The binder covers a mostly helical face of the anti-sigma factor antagonist from Actinacidiphila alni, where exposed leucines and a methionine lie beside loops bearing a phenylalanine and several acidic side chains.

Target sequence: MSESMSMVSGEASGDVAILAPEGELDHVTTPGFYNSATAALETHSLLVLDLSGLEFCDSTGLNALLRLQRRAKEAGGSIALVAPSQQVVLLLRMTATEQSLPVYDSRDQAVEAMRGRTNS

The starting design is a 93-residue minibinder: HLTPAEKVVPSMEERIAKIIYAMLPVELAKELGINPEVVKTVEDVEARYKEVEEIEKEFAALSPADQRKHAQLYKNLQKTRKFLLERKAELLQ

Structure prediction before any mutation:
């Protein structure tokens, strides 16, 4: 039994969906997170991932984040990250993908930035 | 003037991240054009496990106050240990 349960809470702010996984992303919790995120991208062009409650991410979780970024880009949408931990930041830097995933300090900043892009 | 923890904790975080990075699936690493030192064998896992033990020993040498201040780092180290043990079990299967 996995001791790490990723709690994913979702909400929408207009055309932006917000998901906030909590705890850990590992081989047990990542499939549920990934399914929620891809479902959100089917109904919203913009996805904010609030990572402030994510304490740990292993390579399974990292793989899911990277595949989500590619999926969003291929569908013409975008993903933004909010408040990733140092552990997550280091992993993204090692894969050289951090510049492809804009990072914001708060959900409000991310939503405003993403809506500015869609209102152009 | 840095405390002992301020000198070594960032290095511990980077070493933990490298262990997790090394577990990235080979297929994805190829797609991203990166070449991590991928963990493929039980020996590879055991080498990473020894790195975890070294970090744990260094963490235990910190003062009790610094250990409490950096409790999340210790939790992440233990989760990394658990991840490595799960990978070893998969490779032995």
């Amino acid at each position: 039994m996995s001791e790490s349960m990723s709690m994913v809470s979702g909400e929408a702010s207009g055309d932006v969906a917000i998901l906030a996984p909590e705890g850990e992303l590992d081989h047990v919790t990542t499939p549920g997170f990934y399914n929620s995120a891809t479902a959100a991208l089917e109904t919203h062009s913009l996805l904010v991932l609030d990572l402030s409650g994510l304490e740990f991410c292993d390579s399974t979780g990292l793989n899911a984040l990277l595949r989500l970024q590619r999926r969003a880009k291929e569908a013409g949408g975008s993903i933004a990250l909010v408040a990733p931990s140092q552990q997550v930041v280091l992993l993204l830097r090692m894969t050289a993908t951090e510049q492809s995933l804009p990072v914001y300090d708060s959900r409000d900043q991310a939503v405003e930035a993403m809506r500015g892009r869609t209102n152009s | 003037h840095l405390t002992p923890a301020e000198k070594v904790v960032p290095s511990m975080e980077e070493r933990i991240a490298k262990i997790i990075y090394a577990m990235l699936p080979v297929e994805l690493a190829k797609e991203l054009g990166i070449n991590p030192e991928v963990v493929k064998t039980v020996e590879d896992v055991e080498a990473r496990y020894k790195e975890v033990e070294e970090i744990e020993k260094e963490f235990a040498a910190l003062s009790p106050a610094d250990q409490r201040k950096h409790a999340q780092l210790y939790k992440n180290l233990q989760k990394t240990r658990k991840f490595l043990l799960e990978r070893k079990a998969e490779l032995l299967q």

The binder's first helix lies across target Phe56, Asp58, Ser59, Leu90, Leu91, Met94 and Thr95. Its second helix reaches target Asn63 and Arg70, and its fourth runs along the loops holding target Glu24 and Glu55 through Asp58.

All structures and binding outcomes here are computed, not measured. Each round makes one or more replacements in the template, the best binder design so far, and compares the variant with it.

## Round 1: I20T

Modeling suggests that, upon I20T, the binder loses affinity for the target. Ile20, in the binder's first helix, packs against target Phe56, Asp58, Ser59 and Leu91, whereas threonine keeps only Asp58 and Leu91. Binder Ala17 also loses target Met94, binder Tyr21 loses its hydrogen bond to the Met94 backbone, and binder Phe83 loses target Ser59. The smaller, more polar side chain probably fills this site poorly. The starting design remains the template.

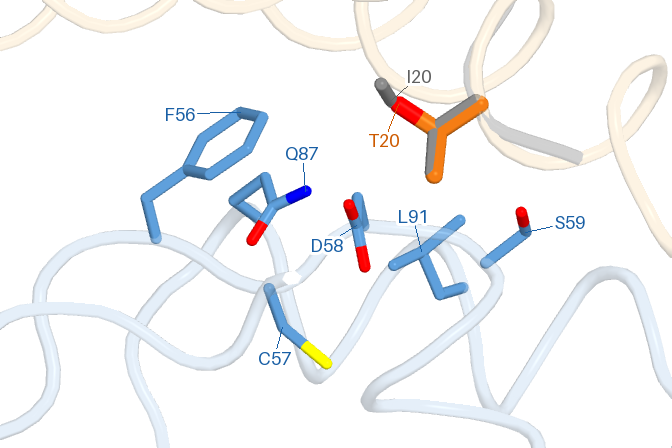
I20T beside target Phe56, Asp58, Ser59 and Leu91, with the old side chain in gray, the new one in orange and target residues in blue. Throughout, dashed lines are the polar contacts of just the one model drawn; the discussion ignores those that don't recur across predictions.

## Round 2: I20K

As a variant of the template, I20K is predicted to be a much weaker binder. No reliable bound arrangement emerges, so the lysine's contacts cannot be read. A plausible cause is the cost of burying a charge between target Phe56 and Leu91, even with Asp58 nearby. Ile20 stays.

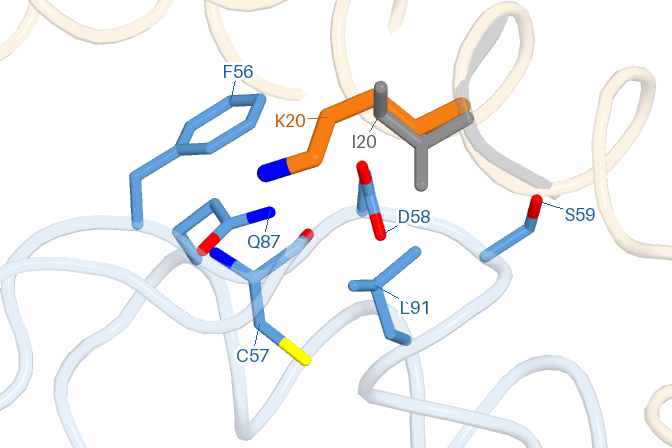
I20K laid onto the template's pose, near target Phe56, Asp58, Ser59 and Leu91.

## Round 3: Y21V and L32F

The computed binding call for Y21V with L32F is a gain. Binder Tyr21 packs on target Met94 and Thr95 and hydrogen bonds to the Met94 backbone, while valine keeps just the Met94 packing. In the binder's second helix, Leu32 only grazes target Leu66, Thr95 and Thr97, but phenylalanine rests against Leu66 and Thr97. Binder Leu24 also picks up target Asn63 and Leu66.

The larger ring may fill space that leucine leaves open, and valine may let the neighboring residues settle closer. Since the replacements arrive together, neither can be credited alone. Both enter the template.

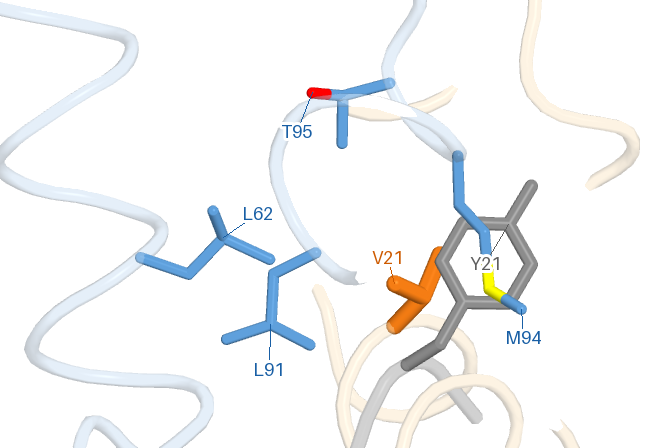
Y21V near target Leu62, Leu91, Met94 and Thr95.

## Round 4: I20T

The I20T substitution, now made alongside Val21 and Phe32, is predicted to reduce affinity. This time threonine holds target Asp58, Ser59 and Leu91 but again misses Phe56. That shared loss suggests that isoleucine's longer nonpolar branch matters because it reaches the target's aromatic ring. The template keeps Ile20.

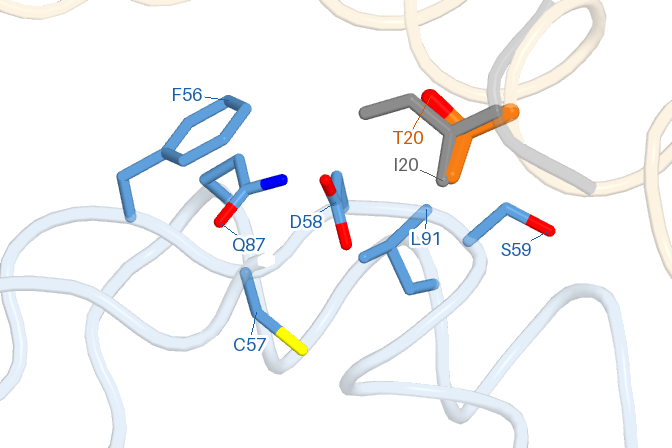
I20T near target Phe56, Asp58, Ser59 and Leu91.

## Round 5: E13R

With the template as the baseline, E13R keeps predicted affinity about level. Glu13, in the binder's first helix, merely brushes target Gln86 and Leu90. Arginine packs against Gln86 and hydrogen bonds to it. At the edge of the interface, such a bond probably does little more than replace bonds to water. The replacement is not kept.

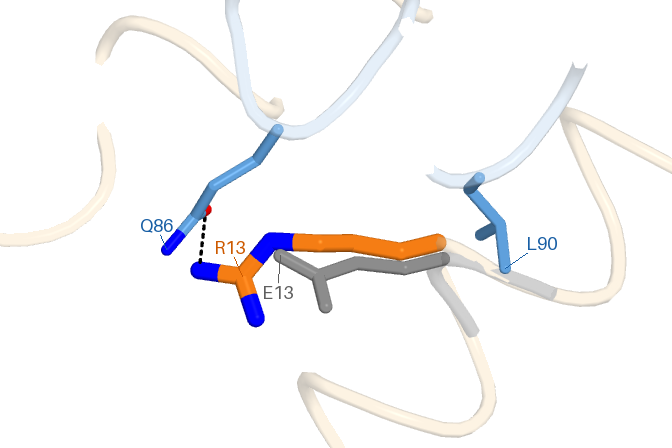
E13R near target Gln86 and Leu90.

## Round 6: E86K

When E86K is introduced into the template, modeled binding is essentially unchanged. Glu86, in the binder's fourth helix, packs on and hydrogen bonds to target His27, but sits close to the like charge of target Asp58. Lysine keeps the packing and gives up both the bond and the repulsion, effects that may cancel. Glu86 remains.

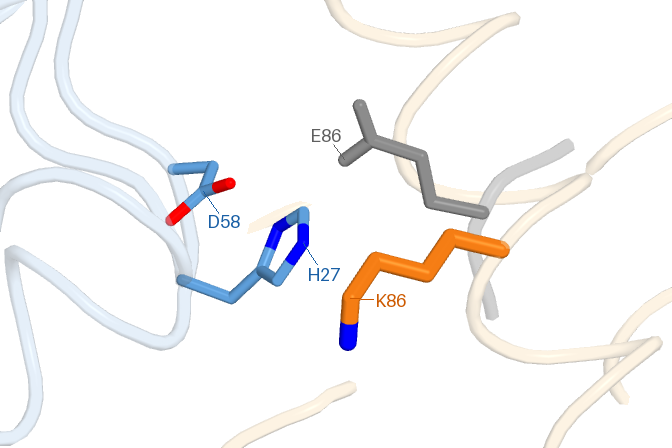
E86K near target His27 and Asp58.

## Round 7: T80F

Modeling suggests that, upon T80F, the binder loses a great deal of affinity. Thr80, in the binder's fourth helix, lies just within reach of target Phe56. Phenylalanine finds no stable partner on the target, and the binder shifts position. Binder Met23, Leu28 and Phe32 gain contacts with target Ser59, Arg67 and Gln69, respectively, but binder Ile20 leaves target Phe56 and Asp58, and binder Val21 leaves target Met94. The ring appears too bulky for this spot, disturbing the central packing. The template keeps Thr80.

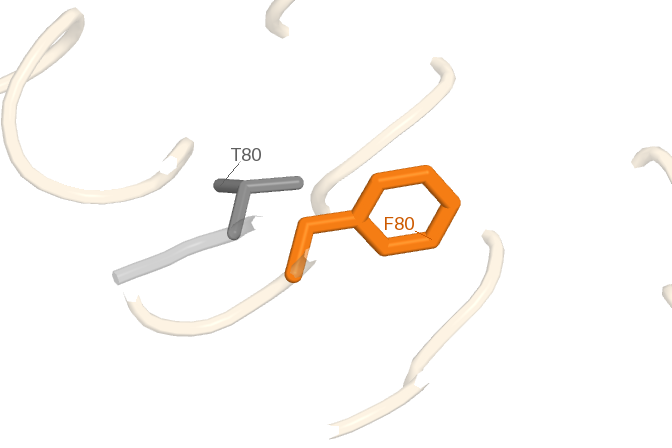
T80F with the old binder laid onto the new pose, and no target residue close enough to be drawn.

## Round 8: F83W

As a variant of the template, F83W is expected to bind far more weakly. Phe83, in the binder's fourth helix, packs against target Asp58 and Ser59, and tryptophan touches the same residues. The contacts therefore do not explain the drop, although the larger ring may be hard to accommodate. Phe83 stays.

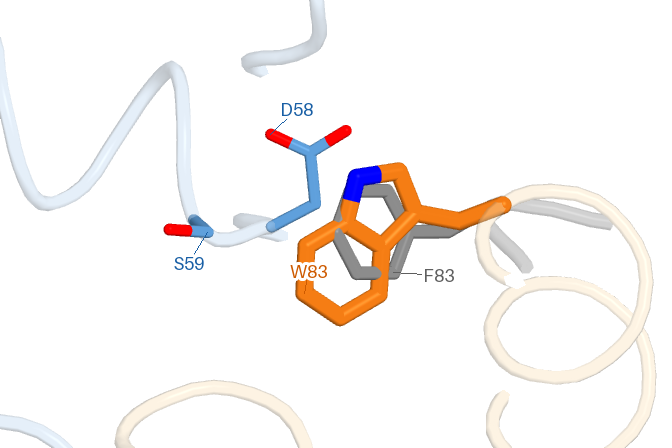
F83W against target Asp58 and Ser59.

## Round 9: N76M and F83V

For N76M with F83V, the predicted binding call is a loss. Both sit in the binder's fourth helix. Asn76 packs on target Phe56, while methionine meets target Gln87 instead. Valine at binder position 83 keeps target Asp58 and gains Phe56, but loses Ser59. Either rearrangement could be responsible. Taken with the tryptophan result, this is consistent with a site that suits phenylalanine's size and shape, though valine is not tested alone. Neither replacement is carried forward.

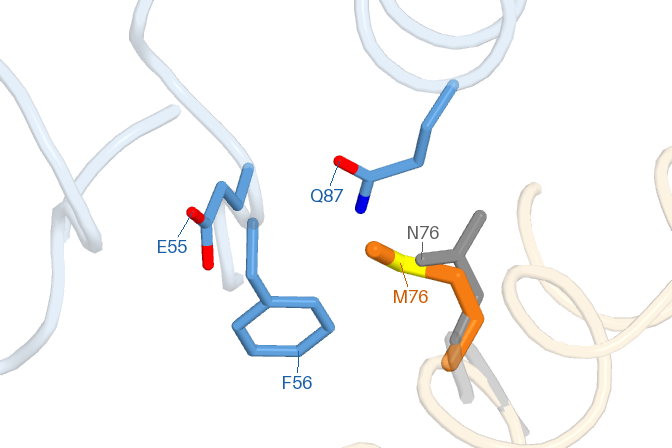
N76M near target Glu55, Phe56 and Gln87.

## Round 10: A17E

The A17E substitution reduces computed affinity for the target. Ala17, in the binder's first helix, rests on target Met94. Glutamate reaches further, packing on target Gln87, Leu90, Leu91 and Met94 and hydrogen bonding to Gln87. Elsewhere, binder Glu13 gains a hydrogen bond to target Gln86, and binder Leu24 loses target Leu66. Crowding a charged group among nonpolar side chains probably costs more than the added contacts return. Ala17 is retained.

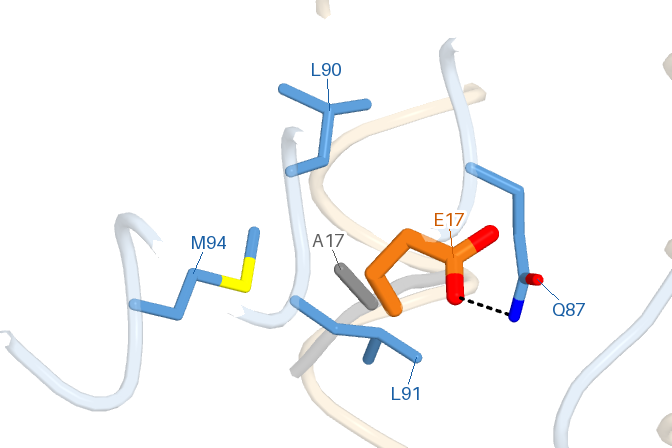
A17E among target Gln87, Leu90, Leu91 and Met94.

## Round 11: P36M

Relative to the template, P36M raises predicted affinity. Position 36 lies in the loop after the binder's second helix, and neither proline nor methionine makes a lasting contact with the target, so direct contacts cannot account for the gain. Removing proline's backbone restriction might help the loop position nearby interface residues. Met36 joins the template.

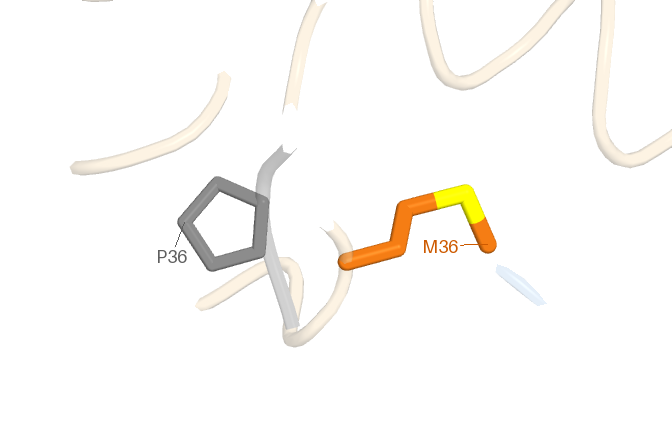
P36M with the old binder laid onto the new pose, and no target residue near enough to show.

## Round 12: F32Y

When F32Y is introduced, predicted binding stays much as it is. Tyrosine preserves the packing of binder Phe32 on target Leu66 and Thr97 and adds a hydrogen bond to the Leu66 backbone. The shared ring seems to do the useful work, while the new bond may only repay the cost of taking the hydroxyl out of water. The template keeps Phe32.

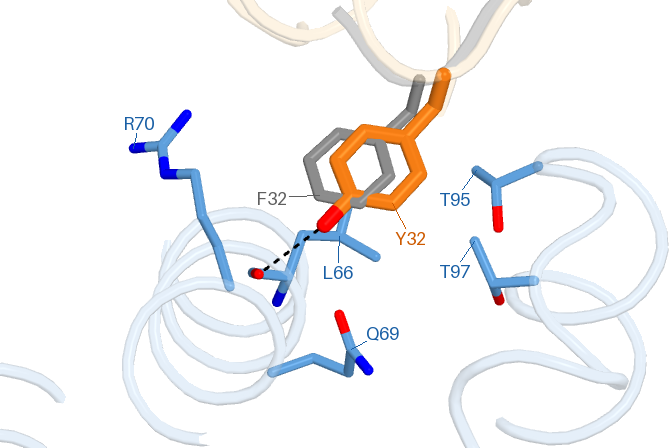
F32Y near target Leu66, Gln69, Arg70, Thr95 and Thr97.

## Round 13: L28A

Modeling suggests that, upon L28A, the binder gains affinity. Leu28, in the binder's second helix, packs on target Asn63 and Leu66, whereas alanine scarcely reaches Asn63. Around it, binder Glu31 gains a backbone hydrogen bond with target Arg70, and binder Phe32 gains packing on target Arg67. Binder Leu24 trades a backbone hydrogen bond to target Ser59 for packing on that residue. Binder Glu86 loses its packing on target His27 and moves away from the like charge of Asp58.

Trimming the leucine may allow the second helix to sit better against the target, benefiting its neighbors. Ala28 enters the template.

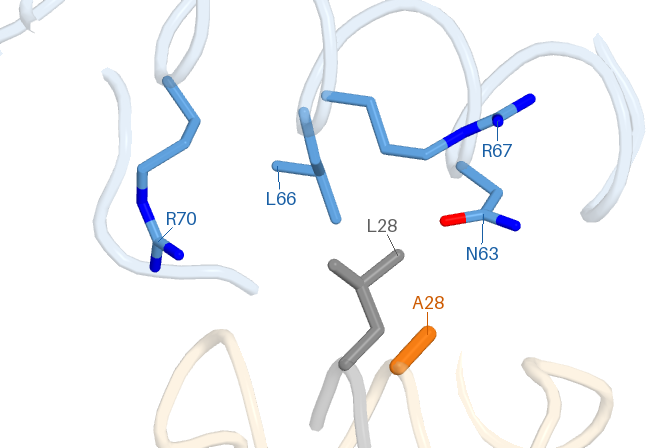
L28A near target Asn63, Leu66, Arg67 and Arg70.

## Round 14: K40E

As a variant of the template, K40E is predicted to be about as effective a binder. Neither lysine nor glutamate at this binder loop position touches the target consistently, which probably explains why reversing the charge matters so little. Lys40 stays.

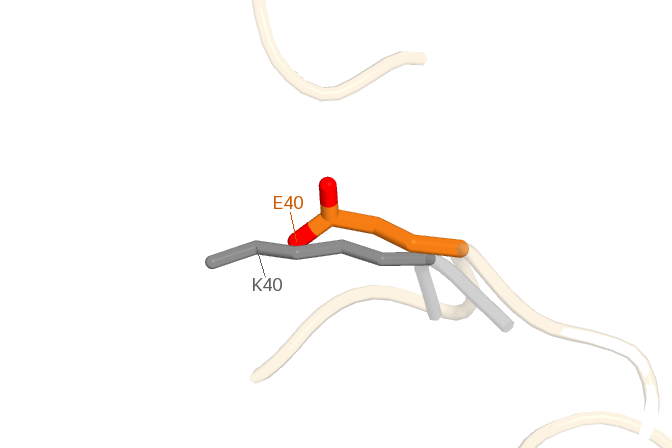
K40E, with no target residue close enough to be drawn.

## Round 15: A17I and K18E

The modeled binding call for A17I with K18E is a large loss. In the template's first helix, Ala17 packs on target Leu90 and Met94, and Lys18 also lies against Met94. The variant yields no dependable pose, leaving its contacts unknown. Isoleucine may overfill position 17, which would agree with the glutamate result there, but the charge reversal at position 18 could also be responsible. Both replacements are dropped.

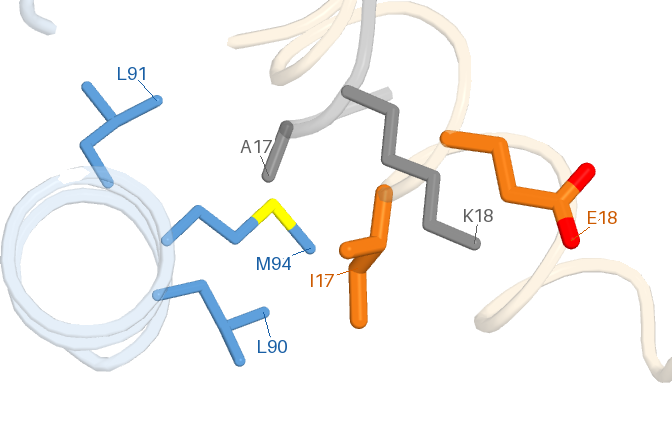
A17I and K18E laid onto the template's pose, near target Leu90, Leu91 and Met94.

## Round 16: K79R

The K79R substitution is roughly neutral for predicted affinity. Lys79, in the binder's fourth helix, packs on target Glu24 and Phe56 and forms salt bridges with Glu24 and Glu55. Arginine does the same. Binder Lys75 gains a salt bridge to target Glu55, while binder Glu86 comes close to the like charge of target Asp58 again, possibly offsetting it. Either long, positive side chain seems to suit this acidic patch. Lys79 remains.

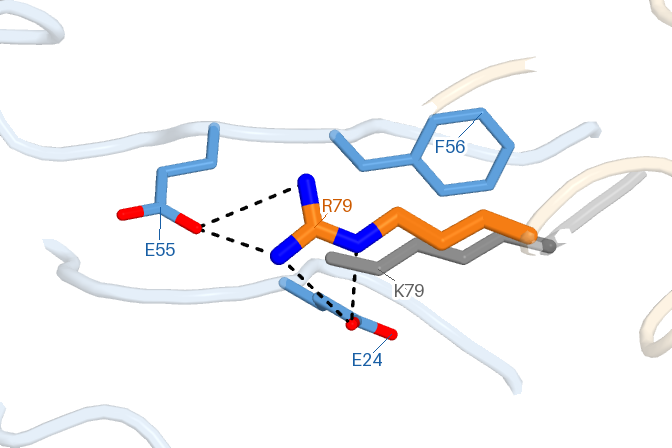
K79R beside target Glu24, Glu55 and Phe56.

## The resulting design

The best design carries Y21V, L28A, L32F and P36M. It is predicted to bind far better than the starting design, and its interface is modeled with confidence.

Its sequence: HLTPAEKVVPSMEERIAKIIVAMLPVEAAKEFGINMEVVKTVEDVEARYKEVEEIEKEFAALSPADQRKHAQLYKNLQKTRKFLLERKAELLQ

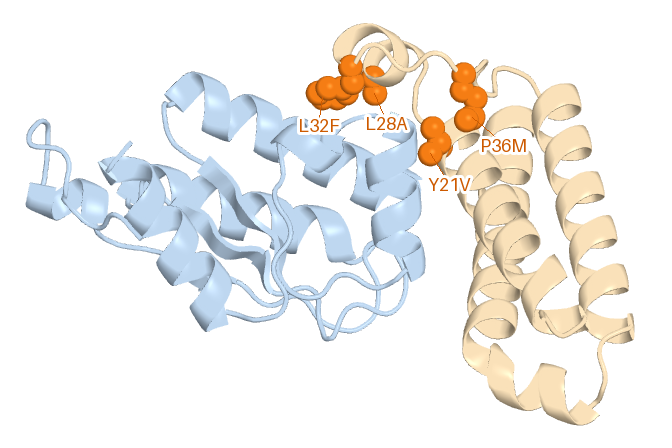
The whole final complex, with the target in pale blue, the binder in pale orange and side chains that differ from the start as orange spheres.

## What this target wants from a binder

The predictions favor a closely fitted, largely nonpolar center. Binder position 20 does best with isoleucine, which spans target Phe56, Asp58, Ser59 and Leu91. Position 17 favors a small alanine against target Leu90 and Met94, with binder Glu14, Lys18 and Val21 also covering Met94. Phenylalanine at position 83 suits target Asp58 and Ser59, next to the backbone hydrogen bond from binder Met23 to Ser59.

Along the target helix bearing Leu66, the models favor alanine at binder position 28 and accept either phenylalanine or tyrosine at 32, with binder Leu24 packing nearby and Glu31 pairing with target Arg70. Methionine is preferred to proline at position 36, apparently for indirect reasons. Lysine or arginine at 79 complements target Glu24 and Glu55.

The predictions argue against threonine or lysine at binder position 20, glutamate at 17, phenylalanine at 80 and tryptophan at 83, as well as the pairs A17I with K18E and N76M with F83V. Charge reversals at peripheral positions 13, 40 and 86 make little computed difference. Overall, the models favor side chains sized to the available space over ones that simply add bulk or another hydrogen bond.